A binder that lies across β-strands faces a mixed chemical problem: it must fit the exposed nonpolar side chains while accommodating the polar and charged groups of the surrounding loops. A fimbrial protein from Burkholderia presents such a site, here to helices 1 and 3 of a 63-residue minibinder. All structures and binding effects are computed, and none has been tested experimentally.

Target sequence: MKKIAFAMSLFGLACAAANTAHASDGTVNFTGSIVASTCQIEPGTNNQVVSLPRVSTSQLASVGATIGRTPFVFLVSGCEMNAEGGDTSAPAKKVSVAFEDGPNVDLSTGRLNLTGADAASGVQIQILNDKYEPVIVGSSASEQRTQTVDINTDSGTAALVFSAQYIATSATVTGGSANSYVTYSLVYP

Starting binder: QKFSLNSSFGRALKNVMLDRMRKYGVDVTEKEIEEILEQYEGVPRQEVLQRFAMFLEYFKENQ

The two are predicted to dock like this:
Amino acid sequence: MKKIAFAMSLFGLACAAANTAHASDGTVNFTGSIVASTCQIEPGTNNQVVSLPRVSTSQLASVGATIGRTPFVFLVSGCEMNAEGGDTSAPAKKVSVAFEDGPNVDLSTGRLNLTGADAASGVQIQILNDKYEPVIVGSSASEQRTQTVDINTDSGTAALVFSAQYIATSATVTGGSANSYVTYSLVYP
Amino acid sequence: QKFSLNSSFGRALKNVMLDRMRKYGVDVTEKEIEEILEQYEGVPRQEVLQRFAMFLEYFKENQ
């Protein structure tokens, strides 16, 4: 007699639990790749100095005025062009650079602020790609507009050319030092 | 430090110059590139790198 009443109660509890079950709200898909080979910046060139020219404030007299465009290059070497270890992954065939966010990066402009107590005011350093288009420093690698270049399959080398220039952020630039820095990493699309 | 053609930096720079000029249809030998680069022996590497950047700007890869 009590066993039937207990079984009915247990079935009612199981049904109530089933009625509160919730299906998933959705799916997040992660996609990516791991390349079989990578390059390096040519040893002894990881930390380079790009010397921009000395300019006068009269050359920066309006917002958006630019001057002092100076090329610089990342020399990439030691690229392994064949998959070592017999895995299915293809070796990297292309390389790019990502300029990283950091203390001197103005994320609202994608440019570099000047450092030091004696820094000029109303000026930033702008990085340009190999088409002289502004790089958006500190944005994602896919959004910052850095170029991608082919890796030479015979030598395992590549080179990526950029330019740096001054750009006025104010019509009233004051003189001073014009130093900055940015960190970077290699990217294999 | 100072540029040397007999270094990994010198060899990598030579290889990129050779590849870039040949992609532009310039008939150049490895020896000809070496002769150009020998003029920079003992020059600070930062100066050589800057000169190399100007060379590559002239021979843009994405033309």

Each variant is compared with the parent sequence, the best design up to that point. Substitutions are always in the binder.

## Variant 1: A12V, R20W

The A12V, R20W variant is predicted to bind better than the starting sequence. In helix 1, A12 touches only target L75, whereas valine also reaches E42 and T157. R20 grazes target A159, while tryptophan rests against V161. Added nonpolar contact plausibly helps, though neither substitution is tested alone. Both are carried forward.

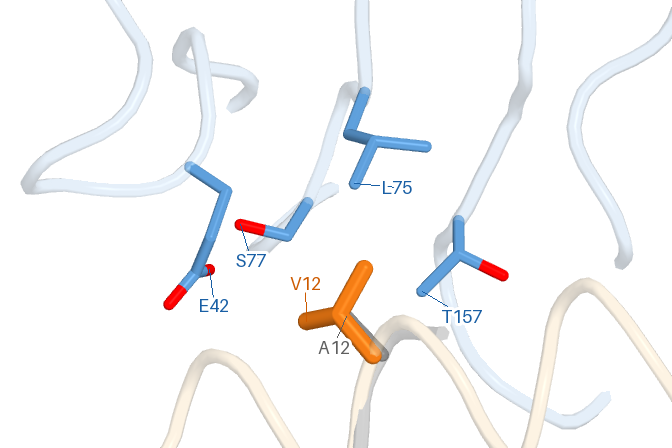
A12V, with the old side chain in gray, the new in orange, and target E42, L75, S77 and T157 in blue. The close-ups each come from a single predicted structure, whose polar contacts are dashed; the discussion ignores those that don't recur across predictions.

## Variant 2: F9Y, K60H

Here F9Y and K60H are examined, and predicted binding is diminished. Tyrosine keeps the backbone hydrogen bond to target E42 but no longer packs against it, and binder V12 loses target L75. Histidine preserves lysine's bond to the target D130 backbone, so the visible losses lie in helix 1.

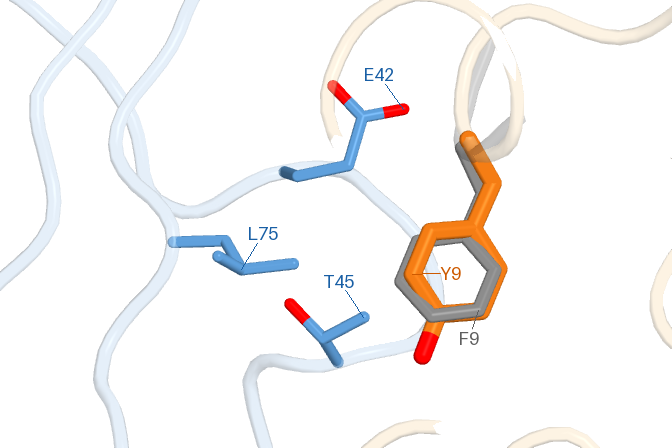
F9Y beside target E42, T45 and L75.

## Variant 3: V12I, L13I, L49V, K60R

Modeling estimates that V12I, L13I, L49V and K60R greatly diminish binding. L49 in helix 3 spans target T45, Q48, V73 and L75, but the shorter valine reaches only T45. I12 trades target L75 and T157 for S77, and binder S8 and F9 lose their hydrogen bonds to target E42. Both helices appear less well seated.

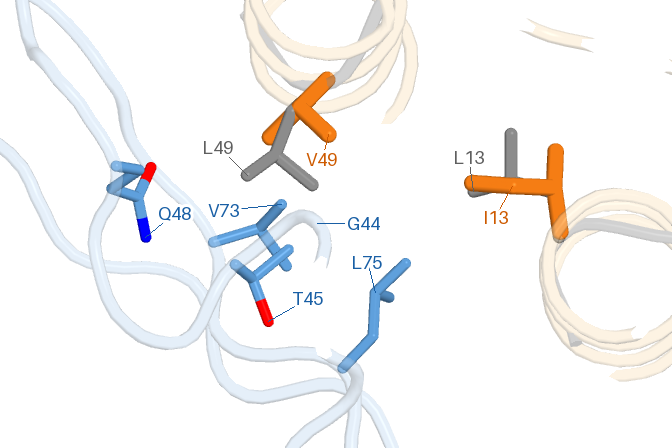
L49V and L13I with target T45, Q48, V73 and L75.

## Variant 4: S8T, N15I, L56I, E61H

With S8T, N15I, L56I and E61H, predicted binding weakens. T8 lacks serine's hydrogen bond to target E42, and H61 keeps a bond to target Y132 but forfeits the salt bridge with R69. Both isoleucines retain the old partners. The polar losses may contribute, as may binder W20 parting from target V161.

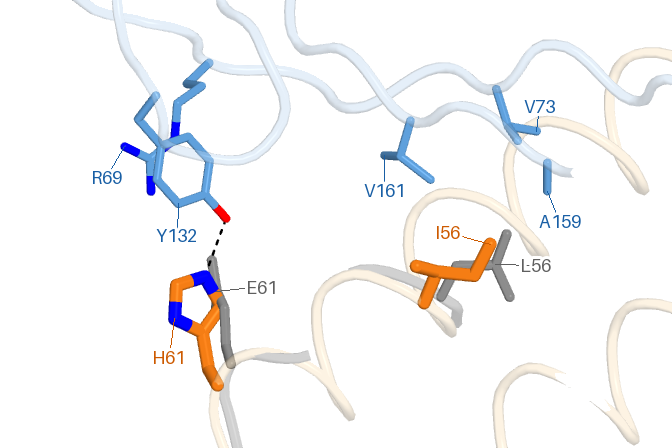
E61H and L56I with target R69, Y132 and V161.

## Variant 5: N15S, K60M

The N15S, K60M variant is a better predicted binder than the parent sequence. Where N15 simply touches target S155, serine hydrogen-bonds to S155 and T157. Methionine exchanges lysine's bond to the target D130 backbone for packing against D130 and V161, a role suited to its flexible, nonpolar chain. Either could supply the gain, and both are retained.

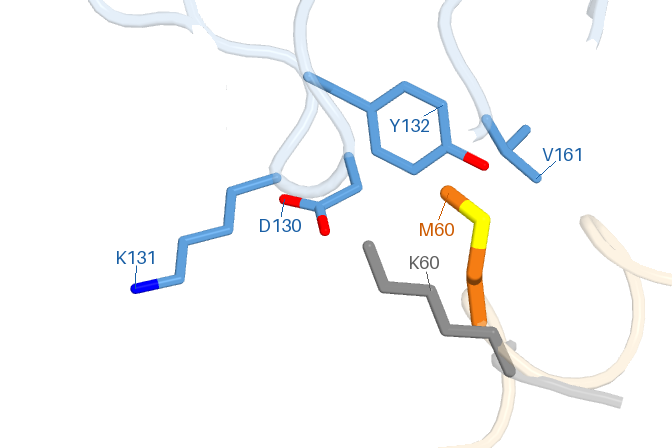
K60M among target D130, K131, Y132 and V161.

## Variant 6: F9V, R45M, A53I, E57D

When F9V, R45M, A53I and E57D are combined, computed binding is sharply diminished. V9 loses the ring's contacts with target T45 and L75. I53 keeps alanine's partners, but nearby binder L49 loses target Q48 and V73, perhaps because the added bulk shifts helix 3. D57 still hydrogen-bonds to target Y132.

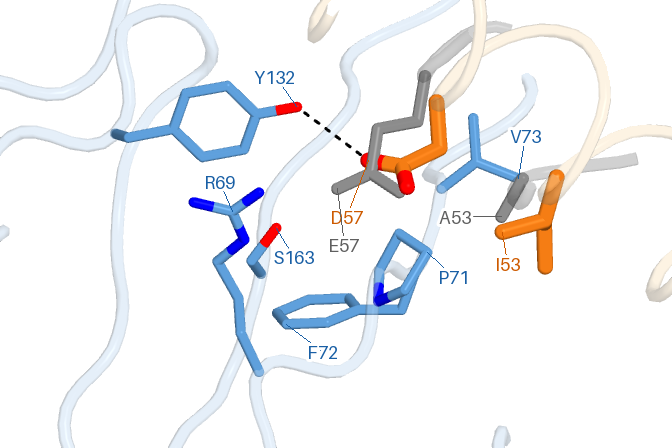
A53I and E57D with target P71, F72, V73 and Y132.

## Variant 7: S15N, I33V, E57A, F59L

By the model's estimate, S15N, I33V, E57A and F59L boost binding. The contacts do not explain why. Restoring N15 removes the hydrogen bonds to target S155 and T157, and A57 keeps target P71 but loses Y132. Binder positions 33 and 59 have no persistent partner before or after. All four substitutions enter the parent sequence.

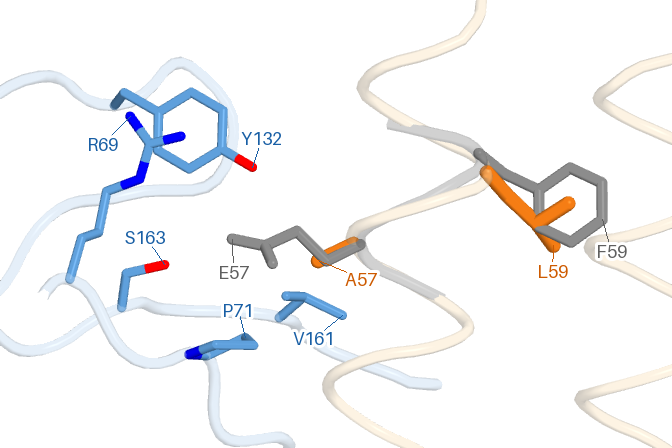
E57A and F59L with target R69, P71, Y132 and V161.

## Variant 8: V12E, L13G, N15E, M60Y

With V12E, L13G, N15E and M60Y, modeled binding weakens greatly. E12 gains hydrogen bonds to target S77 and the V76 backbone, but brings a negative charge close to target E42. Y60 bonds to target D130 while losing V161. Charge repulsion, lost packing and a helix-loosening glycine could each outweigh the new bonds.

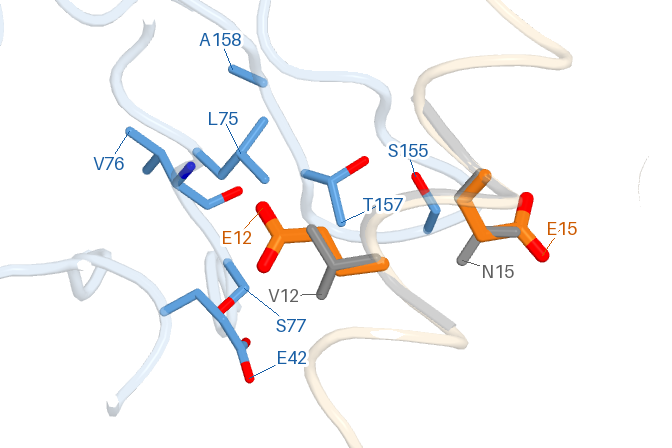
V12E and N15E with target E42, V76, S77 and S155.

## Variant 9: L13Y, Q50M, A53E, A57F

The L13Y, Q50M, A53E, A57F variant is predicted to bind far worse than the parent sequence. It cannot be placed reliably on the target, so its contacts are unknown. Both replaced alanines lie against target P71 in the parent, which makes crowding a possible cause.

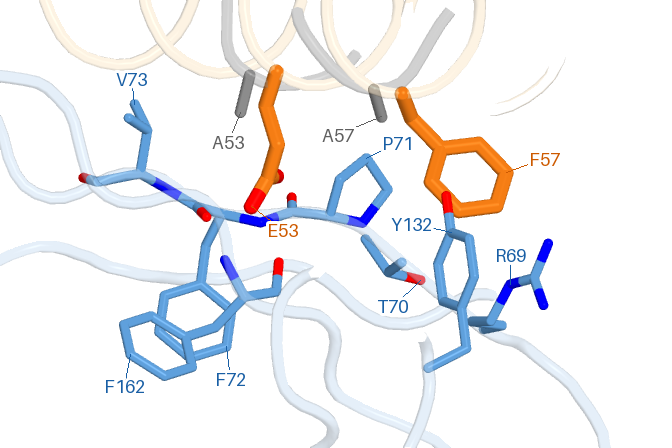
A53E and A57F, with the variant laid onto the parent's pose, near target P71, F72, V73 and Y132.

## Variant 10: F9R, V12A, F52I, A57G

Here the substitutions are F9R, V12A, F52I and A57G, and expected binding is much diminished. R9 forms a salt bridge with target E42 but gives up T45 and L75. A12 only brushes the surface, and I52 loses phenylalanine's contact with target L75. One ion pair seems poor compensation for so much lost packing.

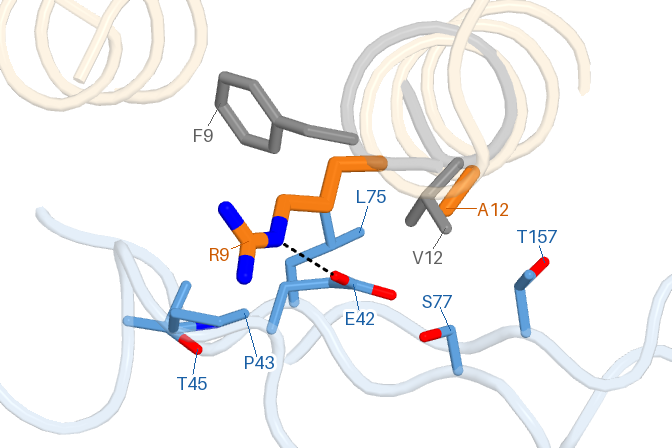
F9R and V12A with target E42, T45, L75 and T157.

## Variant 11: V12H, N15Y

Modeling indicates that V12H and N15Y diminish binding. Histidine keeps valine's partners and adds hydrogen bonds to target E42 and the V76 backbone, while Y15 remains against target S155. Binder D19 loses its packing with target N152, but otherwise the contacts offer little explanation.

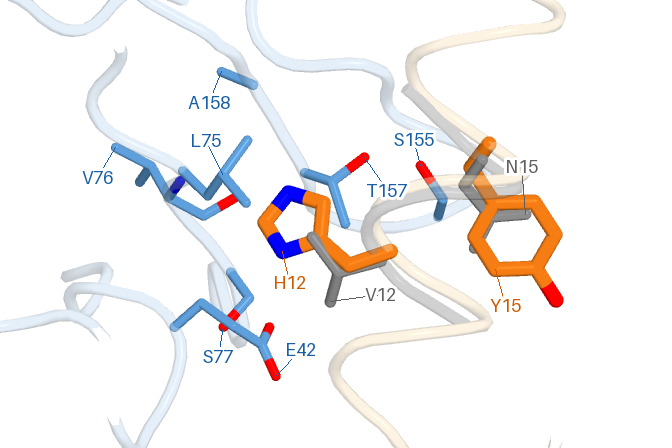
V12H and N15Y with target E42, L75, V76 and S155.

## Variant 12: F9L, L49V, A53R, M54A

With F9L, L49V, A53R and M54A, predicted binding falls steeply. L9 no longer reaches target T45 or L75, and the shortened side chains at binder positions 49 and 54 disengage. R53 gains a hydrogen bond to target Q48 but leaves P71. Packing lost from both helices is the likely cause.

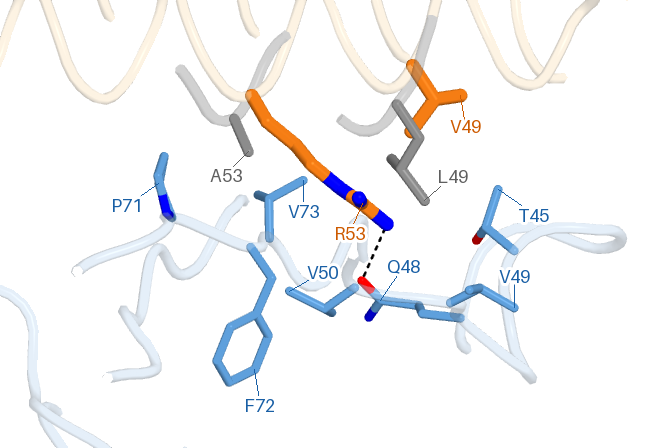
A53R and L49V with target T45, Q48, P71 and V73.

## Variant 13: F9R, F52L

The F9R, F52L variant is a worse predicted binder than the parent sequence. L52 maintains contact with target L75. R9, however, touches only target P43, abandoning E42, T45 and L75, and binder S8 also loses its bond to E42. These changes cast suspicion on the arginine.

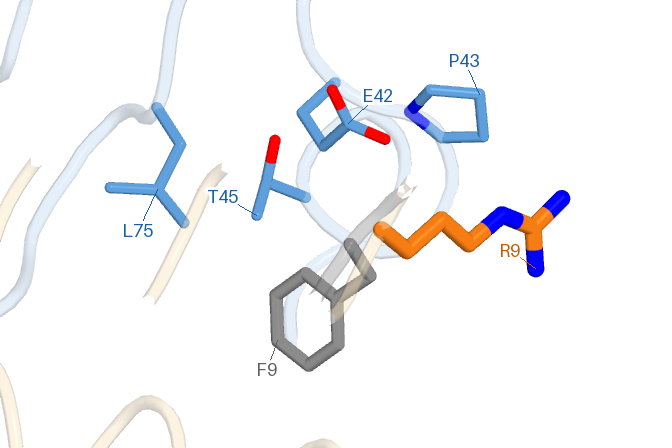
F9R beside target E42, P43, T45 and L75.

## Variant 14: W20Y, E32D, E47I, Q50N

When W20Y, E32D, E47I and Q50N are examined together, computed binding is reduced. Tryptophan covers target A159 and V161, whereas tyrosine gains a bond to the A159 backbone but loses V161. The other three positions make little or no target contact, suggesting that the larger ring is useful.

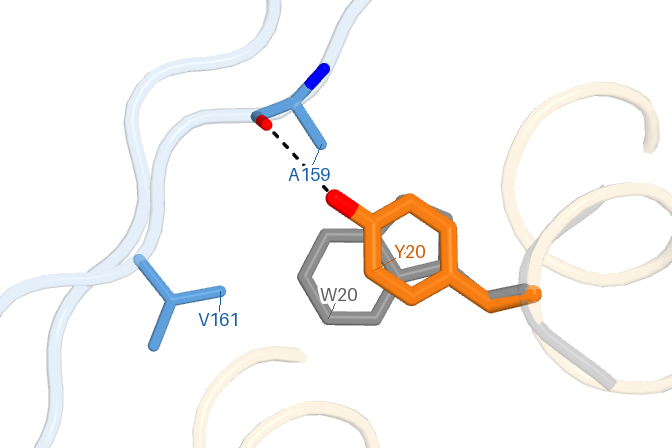
W20Y beside target A159 and V161.

## Variant 15: V12T, N15E

The model estimates that V12T and N15E leave binding about the same. Threonine, similar to valine in shape, gains a hydrogen bond to target E42 while losing L75 and T157, changes that may offset each other. E15 stays against target S155. Neither substitution is retained.

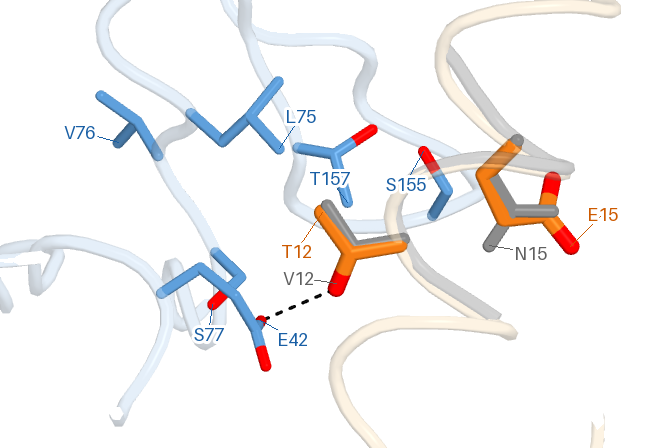
V12T and N15E with target E42, L75, S155 and T157.

## Variant 16: L13V, N15D, E32D, F52L

With L13V, N15D, E32D and F52L, predicted binding holds roughly steady. L52 still meets target L75, D15 still meets target S155, and the other two positions remain peripheral. This tolerance of F52L further implicates F9R in variant 13. The parent sequence is unchanged.

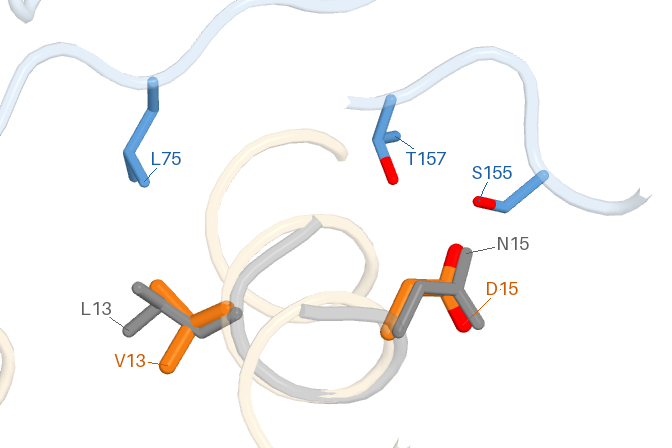
N15D and L13V with target L75, S155 and T157.

## Variant 17: A53E, E61D

The A53E, E61D variant is expected to bind less well than the parent sequence. E53 hydrogen-bonds to the target V73 backbone but leaves P71, and binder Q46 loses its bond to the backbone of target V49. The shorter D61 keeps target Y132 but misses the salt bridge with R69. Either substitution could account for the decline.

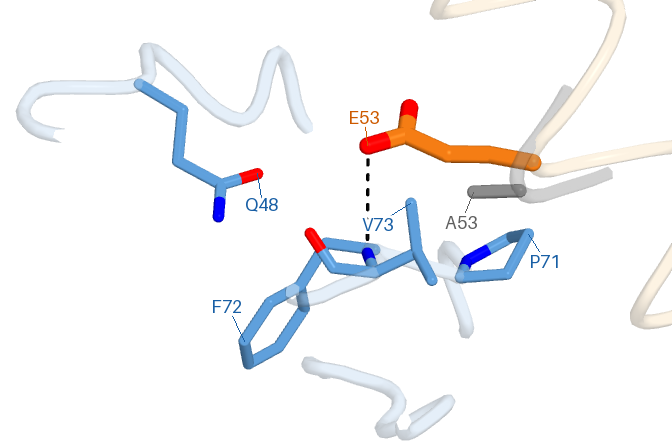
A53E beside target Q48, P71, F72 and V73.

## The resulting design

The best design is variant 7, predicted to bind far better than the start. It carries A12V, R20W, I33V, E57A, F59L and K60M, and its interface is modeled with confidence.

Final sequence: QKFSLNSSFGRVLKNVMLDWMRKYGVDVTEKEVEEILEQYEGVPRQEVLQRFAMFLAYLMENQ

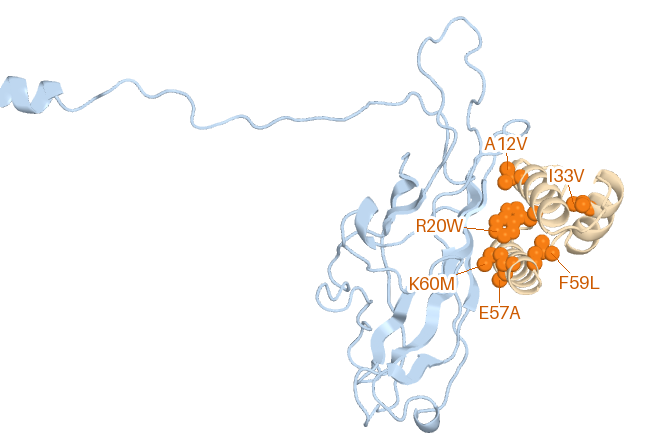
The final complex, with the target in pale blue, the binder in pale orange, and side chains that differ from the start as orange spheres.

Because every variant combines substitutions, preferences at single positions are inferences. The predictions favor nonpolar cover over target V73 and L75, supplied by phenylalanine at binder position 9, leucine at 49, valine at 12, and phenylalanine or leucine at 52. Threonine appears tolerable at 12. Alanine suits position 53, close against target P71, F72 and V73, while binder W20, L56 and M60 gather around target V161.

Around this packing, the favored design pairs binder S8 and the F9 backbone with target E42, binder D19 with target N152, binder Q46 with the target backbone, and binder E61 with target R69 and Y132. Binder position 15 accepts several polar side chains. The predictions argue against replacing F9, shortening L49 or E61, enlarging A53, or placing an acid at position 12, even where the exchange offers a new hydrogen bond or salt bridge.